Biochemist: Our target is the TfoX N-terminal domain-containing protein from Haemophilus sputorum, or possibly one domain of it.

Target: MKSVNELKAPLSAIFTPLIGEFRIKTYFSYYGIFKDKIMLALYKDEQLYLRIAKTDLEEIKLLPNTLLLEDPNVGLATKSFYKIPSEFWESTNFAQWVKNIIHQIQSEQEAIL

Starting minibinder: HNEGLSPAEREARNRRNSKMYLRILRRLPEREREYFDRRMESLLLDDMSNEDALAILLKEAEEVERARQ

Predicted starting complex, target first:
């Protein structure tokens, strides 16, 4: 299993253009990708799982080769993470999905405060 | 985290931690589960181990359960 330092370069290629600085923390058997206080993605074994905003769920469910993460060993009771095939990681669709989940979570946090 | 553990021991620990987390969440009303998910993420951002974060969440879940009785 690669260390967090070994993952920084490949994950930065994906996320830095979209969100700037981010942090990587272990989340059970996965690596969590955090922008500020938002865990927006999980990474394990060269697979990327993106947290999907409510407004994007219909689109994601219709795409081939995207799959809801249903790993009982990761404790995701209230969140929708979907496996995103690597062919999407540099796409404008992926960029929009990332922006949408960040906006949704920021809006939810402001409503609670 | 993985210090002194074989690959098999690390996997067993991760499974045990995940089962414990799911048991904590199942004890809670559904509305509280989102709060605890965010709480877990926040603790990990403060460089807390998964095990230490789970101990805190268990204590907090027990407090929620007592308040409901």
């Amino acid at each position: 299993m690669k260390s967090v330092n070994e993952l920084k370069a490949p994950l930065s290629a994906i996320f830095t253009p979209l969100i700037g600085e981010f942090r990587i923390k272990t989340y059970f058997s996965y690596y969590g990708i955090f922008k500020d206080k938002i865990m927006l993605a999980l990474y394990k074994d060269e697979q990327l799982y993106l947290r999907i905003a409510k407004t994007d769920l219909e689109e994601i469910k219709l795409l081939p080769n995207t799959l809801l993460l249903e790993d009982p060993n990761v404790g995701l009771a209230t969140k929708s993470f979907y496996k995103i095939p690597s062919e999407f990681w540099e796409s404008t669709n992926f960029a929009q999905w990332v922006k949408n989940i960040i906006h949704q979570i920021q809006s939810e946090q402001e409503a609670i405060l | 985290h993985n210090e002194g553990l074989s690959p098999a021991e690390r996997e067993a620990r991760n499974r045990r931690n995940s089962k414990m987390y799911l048991r904590i969440l199942r004890r809670l009303p559904e509305r509280e589960r989102e709060y605890f998910d965010r709480r877990m993420e926040s603790l990990l951002l403060d460089d807390m181990s998964n095990e230490d974060a789970l101990a805190i969440l268990l204590k907090e879940a027990e407090e929620v359960e007592r308040a409901r009785q």

Where does the binder sit?

Structural biologist: Its helices lie across target strands bearing K25, Y27 and F34, and loops bearing F28 and N73. All structures and binding changes here are computed, not measured.

Biochemist: What happens with N17Y+M40S?

Structural biologist: Binder N17, in helix 1, and M40, in helix 2, both rest on target F28. Computed binding goes down, so the starting design remains our baseline. The mutant cannot be placed reliably, perhaps because the fit around F28 is disturbed.

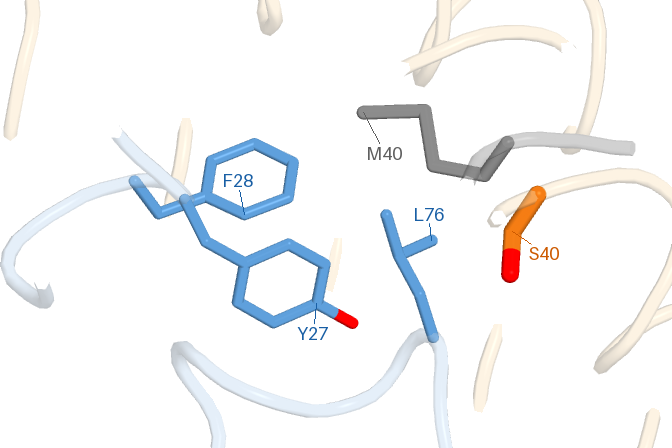
M40S near target Y27, F28 and L76, with the old side chain gray, the new one orange and target residues blue. Each close-up shows one of several predicted models, with close polar atoms joined by dashes; the text goes by what most predictions agree on, which may be fewer bonds.

Biochemist: And Y35R+R38F+S42M?

Structural biologist: Of these helix 2 residues, only R38 has a steady partner, forming a salt bridge with target E108. Computed binding goes up, making this the baseline. M42 meets target K37, F38 grazes K37 and Q109, and R35 stays free. Nonpolar contact with the lysine's carbon chain may help, though no substitution is isolated.

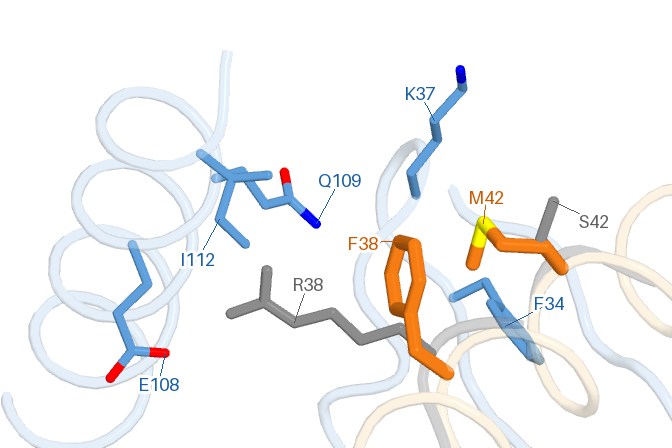
R38F+S42M beside target K37, E108 and Q109.

Biochemist: What about S18N+R33H?

Structural biologist: S18, in helix 1, hydrogen-bonds to the backbone of target N73, while R33 has no lasting contact. Computed binding falls, and we keep the baseline. N18 bonds to the target backbone at P72, V74 and G75, so the contacts don't explain the loss. Possibly a larger residue crowds this loop.

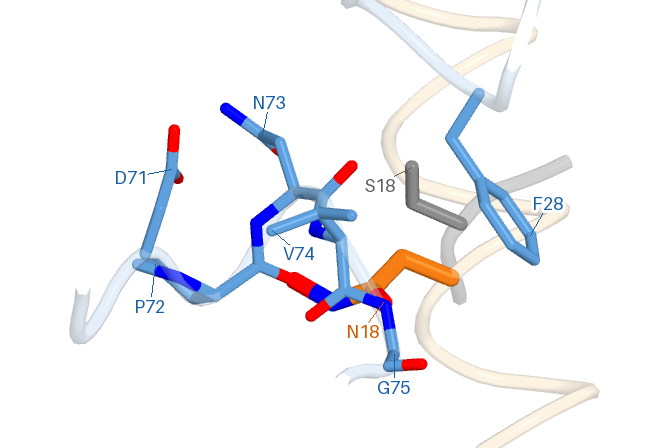
S18N with target P72, N73, V74 and G75.

Biochemist: How does H1N+E11M+N50K fare?

Structural biologist: H1 and E11 lack steady partners, but N50, in helix 3, hydrogen-bonds to the target backbone at T26 and F28. Computed binding drops sharply, and the mutant is set aside. No dependable complex emerges. A plausible cause is that lysine cannot reproduce the short amide's bonds.

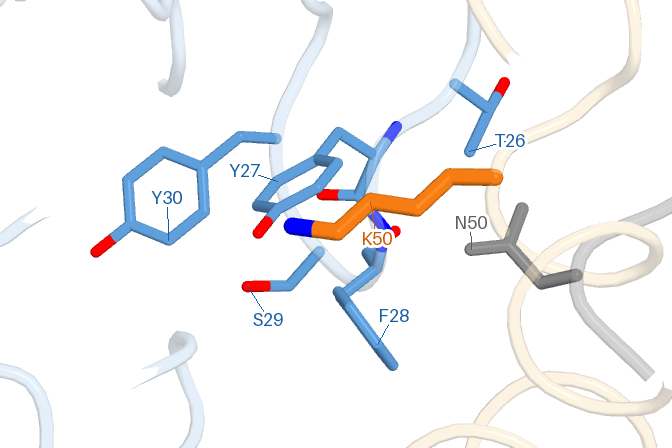
N50K, overlaid on the earlier pose, near target T26, F28 and S29.

Biochemist: And E41Y+L44H?

Structural biologist: In helix 2, E41 lies against target F34 and M39, and L44 against Y27. There is a large fall in computed binding, so neither is kept. The binder's placement becomes uncertain; rigid rings may fit poorly where the acid and leucine sat.

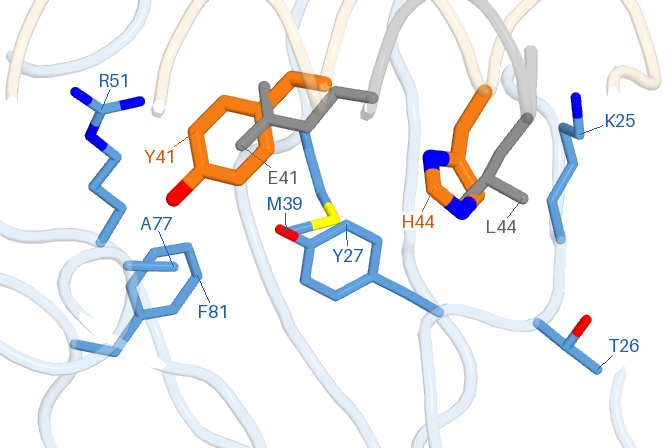
E41Y+L44H among target Y27, M39 and R51.

Biochemist: What does N14M+L44D+L45T do?

Structural biologist: N14, in helix 1, touches target F28 and S29. L44 covers target Y27, and L45 meets R23, F34 and K37. Computed binding goes far down, leaving the baseline in place. There is no trustworthy pose to inspect, but shorter, polar replacements for the leucines probably sacrifice hydrophobic contact.

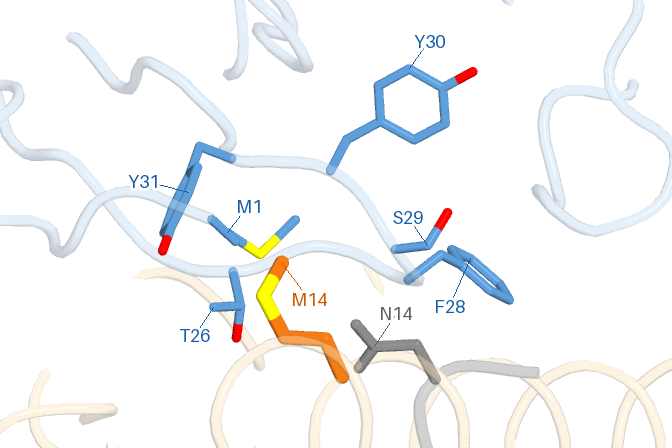
N14M near target F28, S29 and Y30.

Biochemist: What about L22E+M40H?

Structural biologist: L22, in helix 1, contacts target N73, and M40 contacts F28. Computed binding rises, and both carry forward. H40 spans target Y27 and F28, while E22 brushes G75, L76 and A77. Histidine may suit the aromatic pair, or glutamate the loop, though other contacts shift too.

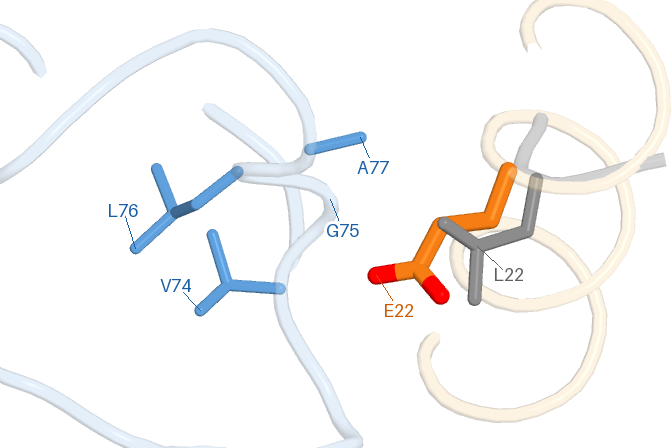
L22E beside target G75, L76 and A77, with the old binder overlaid on the new pose.

Biochemist: And E11Q+L44F?

Structural biologist: E11 only skims target N73, while L44 still sits on Y27. Computed binding falls steeply, so the baseline stands. The mutant has no convincing placement. If position 44 is responsible, hydrophobicity alone is insufficient and leucine's shape matters.

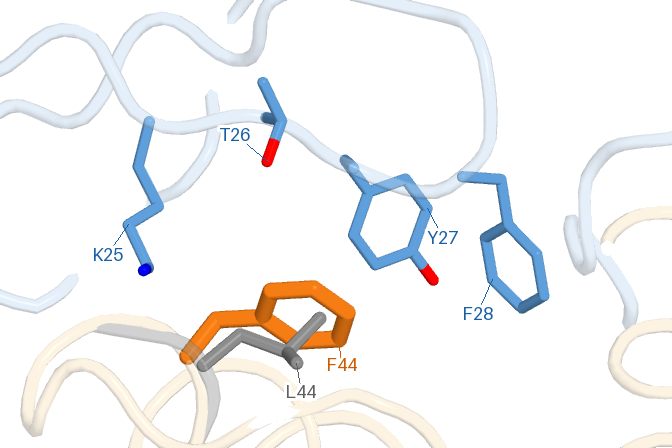
L44F with target K25, Y27 and F28.

Biochemist: How about K19R+Y21F?

Structural biologist: In helix 1, K19 has no regular partner, and Y21 leans on target F28 and G75. This pair raises computed binding and joins the baseline. F21 keeps those contacts and adds target A77, while R19 remains unengaged. Shedding the hydroxyl may let the ring settle into nonpolar surroundings.

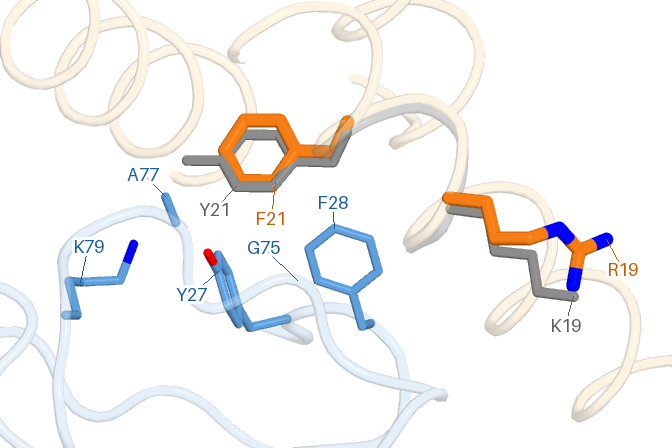
K19R+Y21F near target F28, G75 and A77.

Biochemist: What comes of A8G+S18A?

Structural biologist: A8 makes no steady contact. S18 now touches target F28, N73 and V74, and bonds to the backbone of P72, V74 and G75. Up goes computed binding, and both are retained. A18 preserves the packing without those hydrogen bonds, and G8 stays free. Small size seems more useful than polarity at 18.

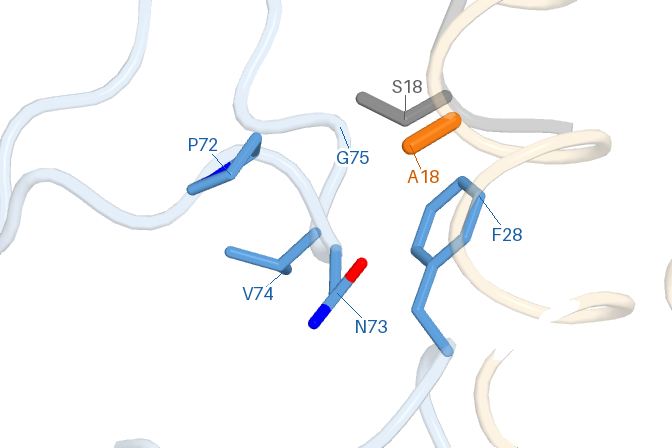
S18A against target F28, N73 and V74.

Biochemist: And N14G+D37I?

Structural biologist: N14 lies on target F28 and S29. D37, in helix 2, touches target A77 and forms a salt bridge with K79. Computed binding is essentially unchanged, so the baseline stays. G14 makes only faint contact, and I37 keeps A77 but loses the bridge. Gains elsewhere may compensate, including a bridge from binder E11 to target K44.

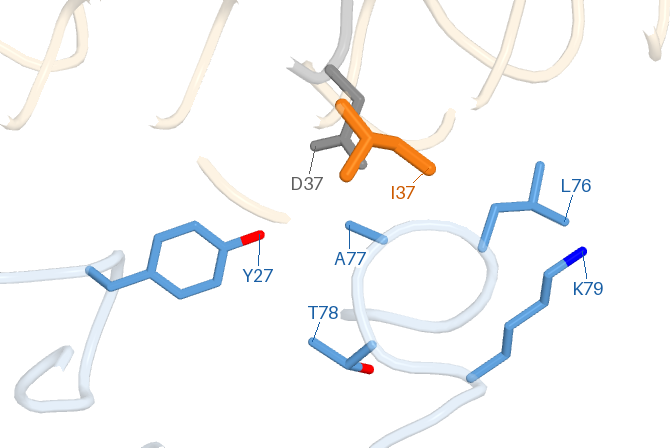
D37I beside target A77 and K79.

Biochemist: What about N14G+E34L+D37I?

Structural biologist: N14 and D37 start as before, and E34, in helix 2, just reaches target T78. Computed binding goes up, and all three enter the baseline. L34 lies against E108 and I112 on the target helix, while G14 and I37 behave as in the previous mutant. That comparison credits E34L in this background, probably through added hydrophobic contact.

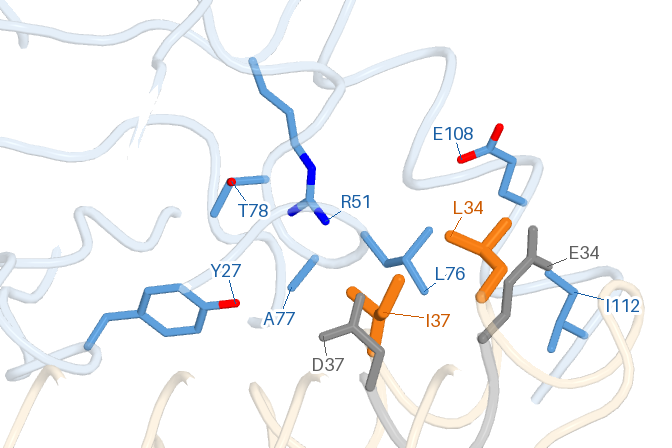
E34L+D37I with target A77, T78, E108 and I112.

Biochemist: How does R10A+F38Y compare?

Structural biologist: R10 lacks a steady partner, while F38 now nestles against target I105, E108 and Q109. Computed binding holds about level, and neither is adopted. Y38 retains I105 and Q109 and hydrogen-bonds to E108. That bond may merely repay the cost of taking the hydroxyl out of water.

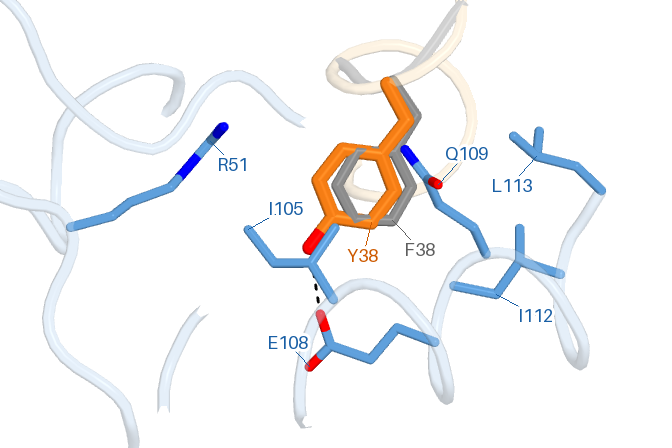
F38Y beside target I105, E108 and Q109.

Biochemist: And E11G+E22D+L44E?

Structural biologist: Binder E11 pairs with target K44, E22 bonds to the target backbone at G75 and L76, and binder L44 covers Y27. Computed binding declines, so we keep the baseline. G11 loses the bridge, D22 keeps only the L76 bond, and E44 leaves Y27, grazing target K25 and T26. Any of these losses could contribute.

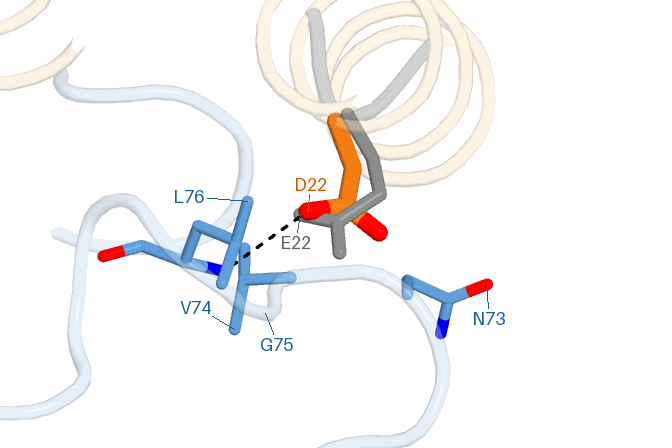
E22D near target G75 and L76.

Biochemist: What happens with G14L+R19K+F38E?

Structural biologist: G14 skims target F28 and S29, R19 now hydrogen-bonds to target N73, and F38 rests on the target helix. Computed binding plunges, and the mutant is dropped. L14 gains contact with F28 and S29, but K19 and E38 hold no partners. Replacing the ring with an acid near target E108 probably both removes packing and adds repulsion.

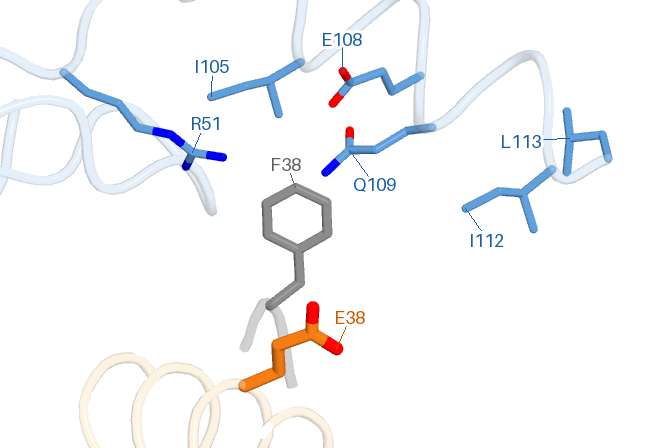
F38E with target I105, E108 and Q109.

Biochemist: And E22L+E41D?

Structural biologist: E22 bonds to the target's G75 and L76 backbone. E41 touches target F34 and M39 and forms a salt bridge with R51. Computed binding goes down a long way, so neither stays. L22 touches L76 without hydrogen bonds, and D41 retains only F34. Leucine's side chain cannot make those bonds, and aspartate is probably too short for R51.

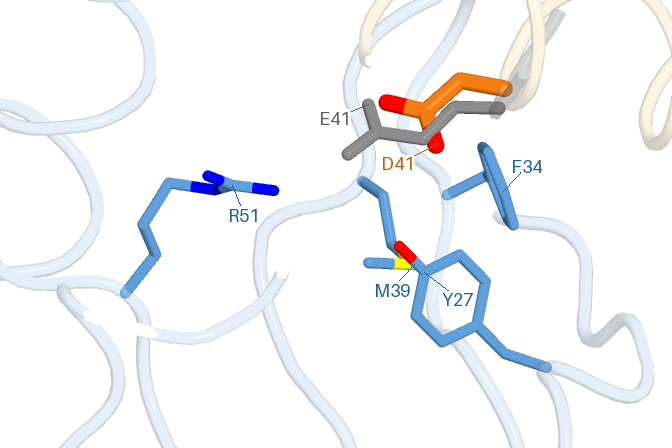
E41D among target F34, M39 and R51.

Biochemist: Which design comes out best?

Structural biologist: The baseline carrying A8G+N14G+S18A+K19R+Y21F+L22E+E34L+Y35R+D37I+R38F+M40H+S42M. Its computed binding is far above the start's, and its interface is confidently predicted.

Final sequence: HNEGLSPGEREARGRRNARMFERILRRLPERERLRFIFRHEMLLLDDMSNEDALAILLKEAEEVERARQ

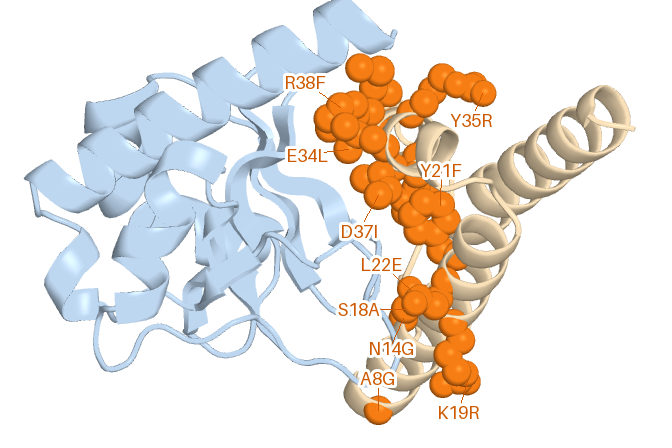
The final complex, with the target pale blue, the binder pale orange and side chains that differ from the start as orange spheres.

Biochemist: So what does this target want from a binder?

Structural biologist: The predictions favor enclosing target Y27 and F28 with binder N17, F21, H40, L44 and N50. Beside the target loop from N73 to A77, they favor a small residue at 18 and a glutamate at 22 that reaches the backbone. Against the target helix, they favor hydrophobic L34 and M42 and an aromatic ring at 38. Binder L45 covers target F34, while binder E11, E41 and D47 pair with target K44, R51 and K25, respectively.

They disfavor replacing leucine at 44, changing glutamate at 41, or putting asparagine at 18, an acid at 38 or lysine at 50. Extra hydrogen bonds alone don't ensure higher computed binding. Because the substitutions come in groups, most of these preferences are inferences, with leucine at 34 the most directly supported.